# Fitting a nanobody to the bacterial ribonuclease P protein

How do you grip a surface crowded with positive charge? This site on the protein component of bacterial ribonuclease P mixes flexible lysine and arginine side chains with hydrophobic residues and stretches of loop. A binder has to accommodate the charges while fitting the shapes between them.

Target sequence: MVPAQNRLKGAKEIKLLFEKGRGAFGILCGIKYRKNNLKISRFAFVVGLKVSKSAVKRNTAKRRLREAVRKHIKETKPGLDVAIIAKQAIIEAKFDQIEKDVVGLFKKIGLL

Starting nanobody: EVQLVESGGGLVQAGGSLRLSCVASGITIDDMLLAWYRQPPGNERDWVATIYEESTVYADSVKGRFTVSRDNAKNTLYLQMNSLEPEDTATYYCWDYLFKIWGQGTLVTVSS

Numbering runs sequentially along each chain, with no antibody scheme. All structures and changes in binding here are computed predictions, unconfirmed by experiment. Each design is compared with its parent, the best design up to that point.

## Design 1: tryptophan in place of Thr28, tyrosine in place of Ser55

In the binder's CDR1, Thr28 hydrogen-bonds to target Arg58. Ser55, in CDR2, lies against target Gly10 and Ala11 and hydrogen-bonds to the Ala11 backbone. The design ranks lower and cannot be placed reliably on the target. Either ring could be too bulky, but their effects are inseparable here.

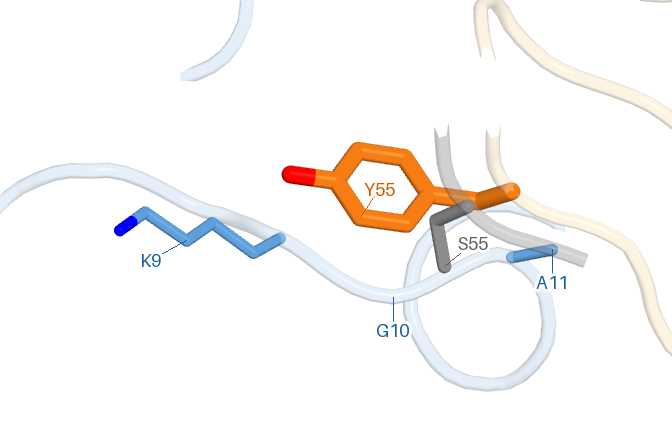
Tyrosine in place of Ser55 near target Lys9, Gly10 and Ala11, with the old side chain gray, the new one orange and target residues blue. Throughout, dashed lines are the polar contacts of just the one model drawn; the text counts only contacts that most of the models share.

## Design 2: alanine in place of Ser55

This replacement strips the hydroxyl from the serine that bonds to target Ala11. It ranks lower, with an uncertain binding mode. Alanine adds no bulk, so losing the hydrogen bond is the likely cost.

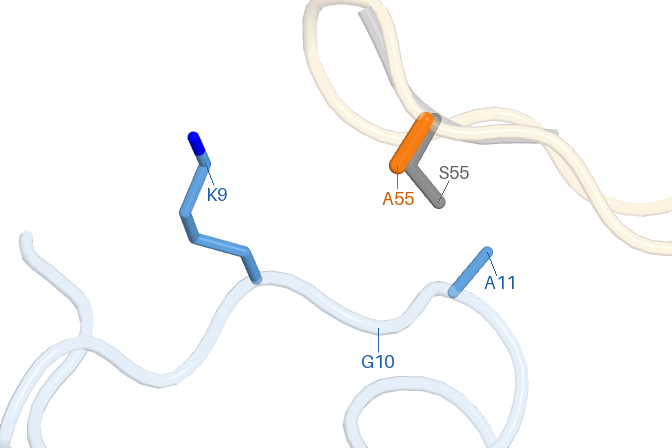
Alanine in place of Ser55, beside target Lys9, Gly10 and Ala11.

## Design 3: aspartate in place of Gly26, valine in place of Tyr52

Gly26 in CDR1 only grazes target Leu49, while Tyr52 in CDR2 packs against target Ala11 and Ile14. The pair ranks below the parent and yields no dependable complex. Valine may leave a gap, or aspartate may restrict a loop that needs glycine's freedom.

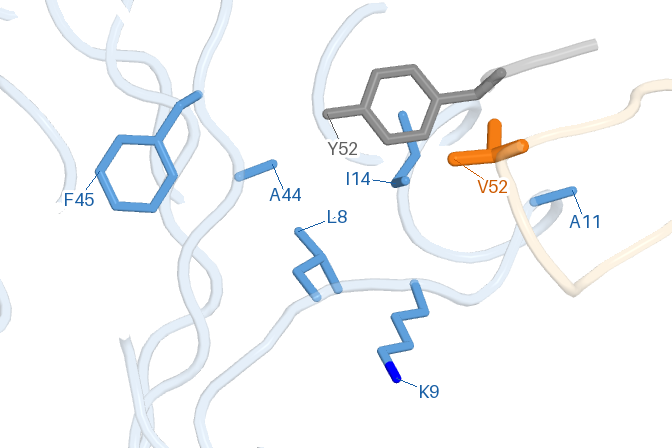
Valine in place of Tyr52, with target Leu8, Lys9, Ala11, Ile14, Ala44 and Phe45.

## Design 4: lysine in place of Val57

Val57, in CDR2, rests on target Ala11 and Lys12. Lysine ranks lower, and no convincing pose emerges. A long, positive side chain plausibly suits neither the space nor the neighboring target lysine.

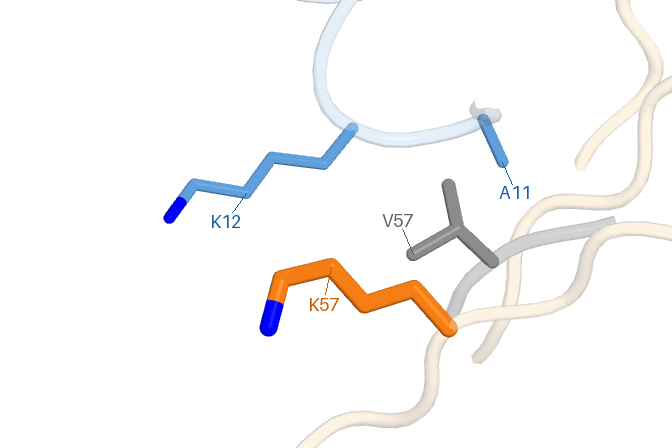
Lysine in place of Val57, near target Ala11 and Lys12.

## Design 5: isoleucine in place of Val57

Here the valine against target Ala11 and Lys12 grows by one carbon. This design also ranks lower, without a trustworthy pose. Since the charge is unchanged, limited room is the simpler inference.

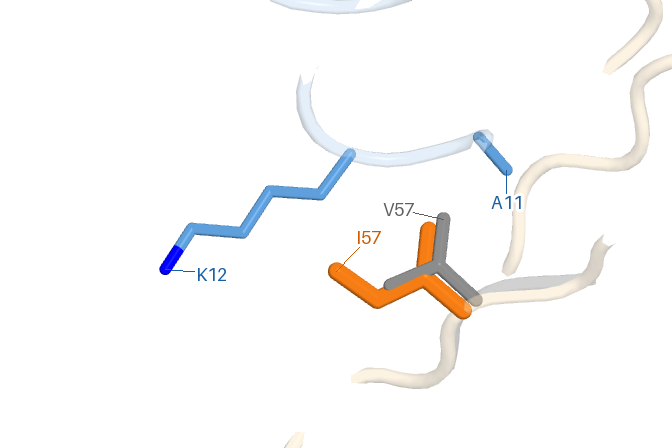
Isoleucine in place of Val57, near target Ala11 and Lys12.

## Design 6: leucine in place of Phe99

Phe99, in CDR3, leans on target Lys50. With leucine the design ranks far higher and becomes the parent. Leucine leans on the same lysine, whose hydrocarbon stem can accept either side chain, so the contacts do not explain the gain.

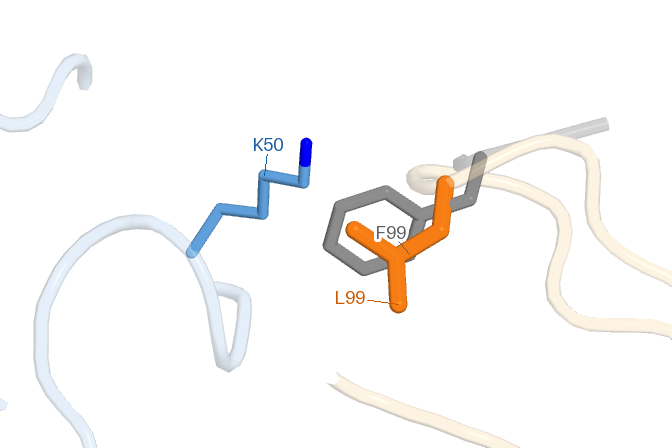
Leucine in place of Phe99, against target Lys50.

## Design 7: proline in place of Leu33

Leu33, in CDR1, covers Ile14 and Phe18 on a target helix. Proline ranks higher and is carried forward with Leu99. It keeps both contacts. Elsewhere, binder Tyr97 picks up target Lys15 and binder Leu98 reaches target Ile85, while binder Met32 leaves target Leu49. The compact, rigid ring may steady CDR1 and let CDR3 settle closer.

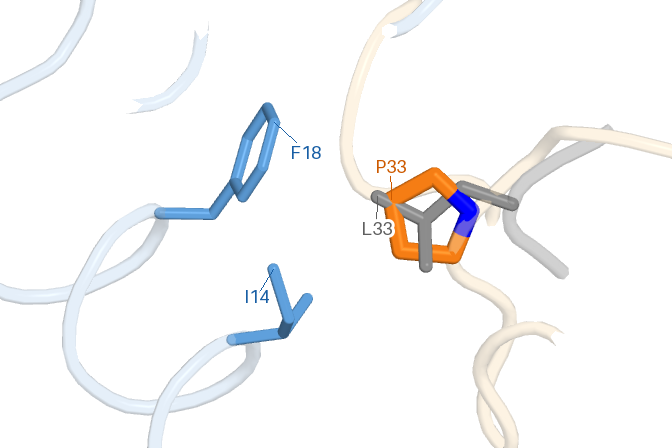
Proline in place of Leu33, against target Ile14 and Phe18.

## Design 8: tryptophan in place of Pro33, threonine in place of Leu98

Pro33 sits on target Ile14 and Phe18, and Leu98 in CDR3 meets Ile85 on a target strand. The result ranks far lower, and its placement is unresolved. Tryptophan could crowd the helix and threonine could weaken hydrophobic packing, but neither is tested alone.

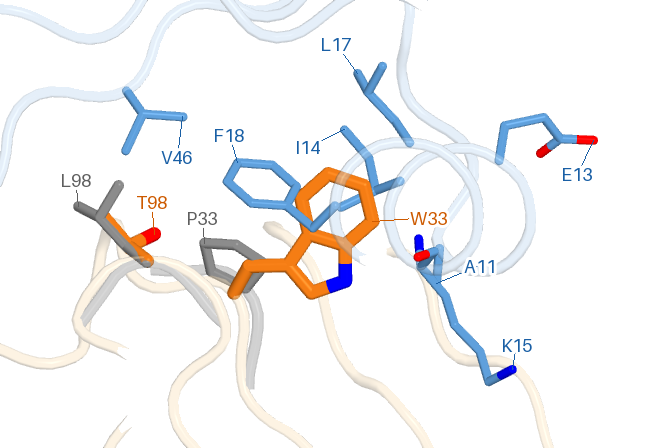
Tryptophan in place of Pro33 and threonine in place of Leu98, laid onto the parent's pose near target Ile14, Phe18 and Val46.

## Design 9: isoleucine in place of Ser55

Ser55 still hugs target Gly10 and Ala11, with its bond to the backbone. Isoleucine ranks far below the parent and gives no credible pose. Like alanine it cannot hydrogen-bond through its side chain, and it probably adds crowding.

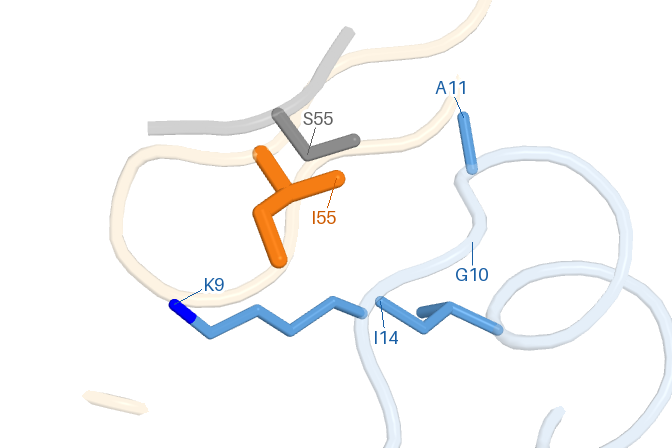
Isoleucine in place of Ser55, with target Lys9, Gly10, Ala11 and Ile14.

## Design 10: tryptophan in place of Tyr97

Tyr97, in CDR3, lies across target Lys15, Phe18 and Glu19. The replacement ranks far lower, leaving the docking uncertain. The larger double ring may not fit along this helix face.

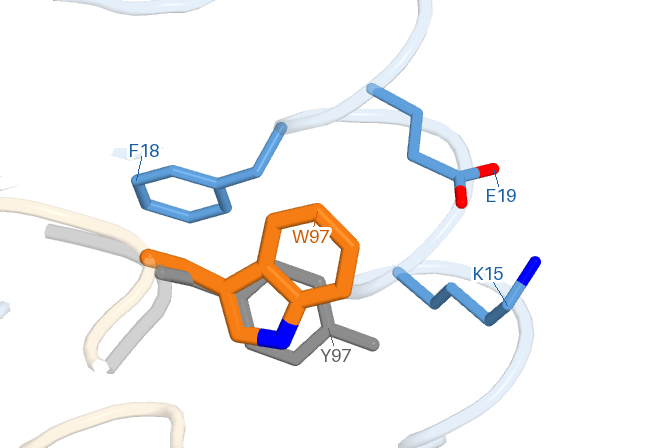
Tryptophan in place of Tyr97, beside target Lys15, Phe18 and Glu19.

## Design 11: alanine in place of Val57

Now the side chain on target Ala11 and Lys12 gets shorter. The design ranks about level with the parent, which stays. Alanine keeps both contacts. Binder Thr50 trades target Lys15 for Ala11, binder Ser55 gains a bond to the target Lys9 backbone, and binder Tyr52 loses target Lys9 and Ala11. These shifts may cancel out, and the position seems to tolerate shrinking better than growing.

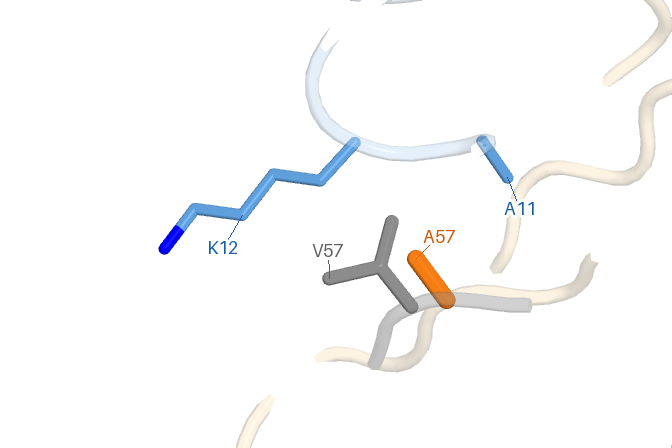
Alanine in place of Val57, against target Ala11 and Lys12.

## Design 12: phenylalanine in place of Tyr52

In this parent, Tyr52 contacts target Lys9, Ala11, Ile14 and Ala44. Removing its hydroxyl leaves the ranking essentially unchanged, so tyrosine is retained. Phenylalanine exchanges target Lys9 for Val46 and keeps the rest, while binder Leu99 gains target Leu49. The ring apparently matters more than the hydroxyl.

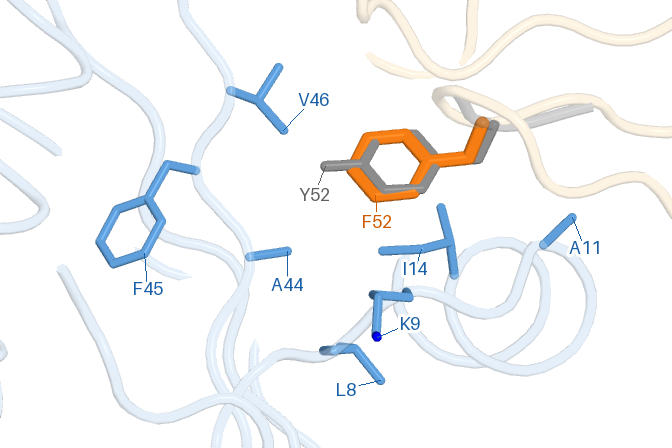
Phenylalanine in place of Tyr52, among target Lys9, Ala11, Ile14, Ala44 and Val46.

## Design 13: asparagine in place of Met32, phenylalanine in place of Leu99

Met32, in CDR1, merely brushes target Val46 and Gly48, and Leu99 rests on target Lys50. The combination ranks higher, and both replacements enter the parent.

Asn32 hydrogen-bonds to the backbone of target Val47, the restored Phe99 covers target Gly48 as well as Lys50, and binder Tyr97 loses target Glu19. An amide is a natural partner for exposed backbone, but the credit cannot be divided. Because leucine won earlier, phenylalanine may either suit its new surroundings or be a cost that asparagine outweighs.

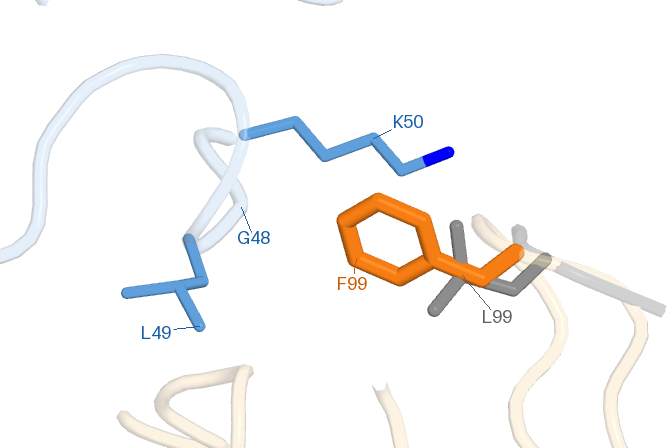
Phenylalanine in place of Leu99, beside target Gly48, Leu49 and Lys50.

## Design 14: valine in place of Tyr52

This time valine is tested alone, replacing the ring that touches target Lys9, Ala11 and Ile14. It ranks far lower and finds no well-supported pose. Given that phenylalanine is tolerated, valine probably lacks the reach and flat surface needed here.

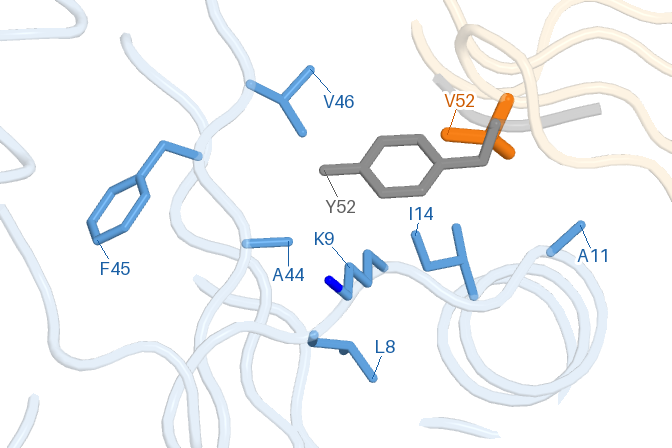
Valine in place of Tyr52, with target Lys9, Ala11, Ile14, Ala44 and Val46.

## Design 15: alanine in place of Leu98

Leu98 now nestles among target Phe18, Val46 and Ile85. Alanine ranks lower. It only skims Phe18 and Val46 and no longer reaches Ile85. Binder Pro33 gains target Val46 and binder Tyr52 gains target Ala44, but that apparently fails to repay the lost hydrophobic burial.

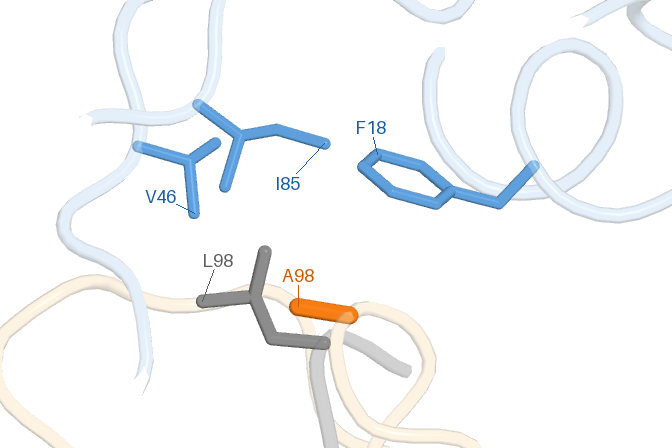
Alanine in place of Leu98, facing target Phe18, Val46 and Ile85.

## Design 16: aspartate in place of Ile27, glutamate in place of Val57

Ile27, in CDR1, makes glancing contact with target Leu49, and Val57 sits on target Ala11 and Lys12. Together the acids rank far lower.

Asp27 packs on target Leu49 and Glu57 keeps valine's partners, but neither forms a salt bridge. The binder shifts, losing the Asn32 bond to target Val47, the Thr28 contact with target Arg58 and the Thr50 contact with target Lys15. Unpaired charge or glutamate's length could be responsible.

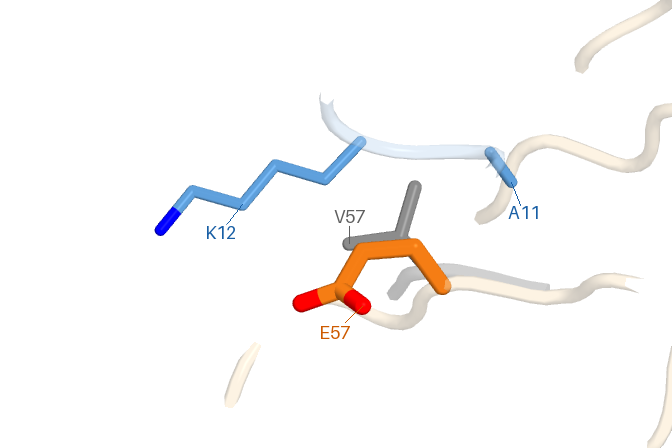
Glutamate in place of Val57, against target Ala11 and Lys12.

## Design 17: leucine in place of Tyr52, threonine in place of Tyr97

Tyr52 touches target Lys9, Ala11 and Ile14, while Tyr97 lies on target Phe18. Without these rings the design ranks far lower, and its orientation is in doubt. Lost aromatic packing is a likely cause, though each position's share is unknown.

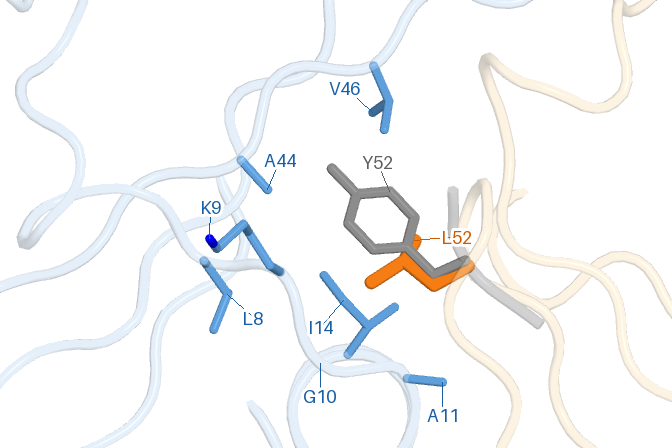
Leucine in place of Tyr52, laid onto the parent's pose near target Lys9, Ala11, Ile14 and Ala44.

## Design 18: aspartate in place of Thr28, glutamate in place of Asp30

Both CDR1 residues meet target Arg58, Thr28 by packing and Asp30 through a salt bridge. This design ranks below the parent.

Asp28 packs on the arginine and takes over the bridge, while Glu30 has no steady partner. Binder Tyr97 regains target Glu19, but binder Asn32 loses its bond to target Val47 and binder Leu98 loses target Phe18. Relocating the bridge seems to come at the expense of the fit elsewhere.

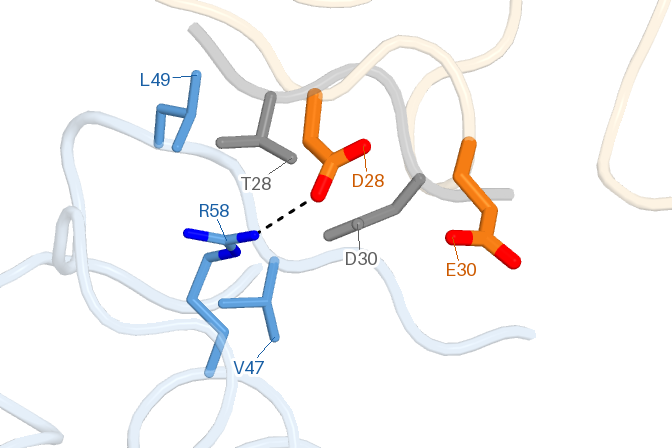
Aspartate in place of Thr28 and glutamate in place of Asp30, near target Val47, Leu49 and Arg58.

## Design 19: phenylalanine in place of Thr56

Thr56, in CDR2, hardly reaches target Ala11. Phenylalanine ranks about the same, and the parent is kept. The ring makes equally faint contact, suggesting that this position lies at the margin of the interface.

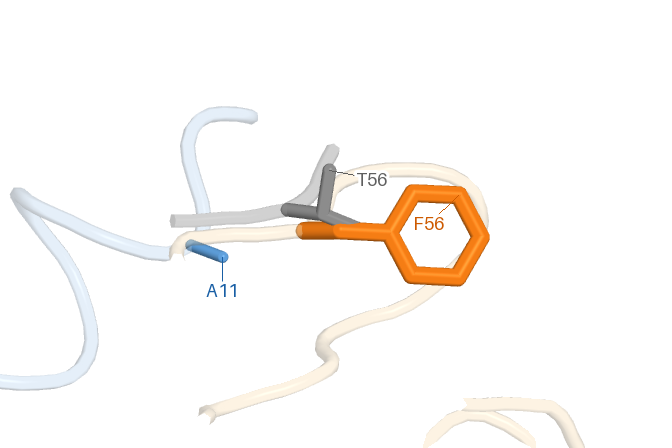
Phenylalanine in place of Thr56, near target Ala11.

## What this target asks of a binder

The best overall is design 13, which ranks far higher than the start and has a confidently predicted interface. It carries asparagine in place of Met32 and proline in place of Leu33, with position 99 back at phenylalanine.

Final nanobody: EVQLVESGGGLVQAGGSLRLSCVASGITIDDNPLAWYRQPPGNERDWVATIYEESTVYADSVKGRFTVSRDNAKNTLYLQMNSLEPEDTATYYCWDYLFKIWGQGTLVTVSS

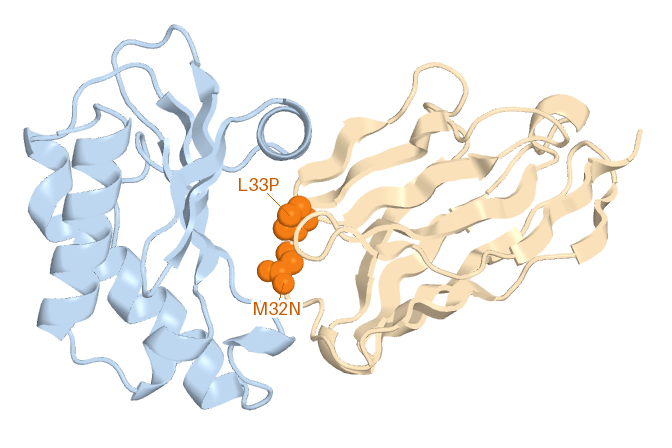
The final complex, with the target pale blue, the binder pale orange and side chains that differ from the start as orange spheres.

The predictions favor close hydrophobic packing around target Ile14, Phe18, Val46 and Ile85. On the binder, that means compact proline at 33, an aromatic ring at 52, tyrosine at 97 and leucine at 98. Leucine or phenylalanine at 99 covers target Lys50, and the better choice may depend on context.

They also favor small polar groups against the target's backbone: binder Ser55 at Ala11 and, with less direct evidence, binder Asn32 at Val47. Binder position 57 does best with valine or alanine. In the final model, binder Asp30 and Asp31 pair with target Arg58 and Lys62, and framework residues Tyr37 and Trp47 meet target Glu19 and Lys15. Binder Lys100 remains near the like charge of target Lys32, an untested liability.

The predictions argue against enlarging binder positions 55, 57 or 97, trimming 52 or 98, and adding acids simply because the target is basic, since every design with an added acid ranks lower, though always alongside another replacement.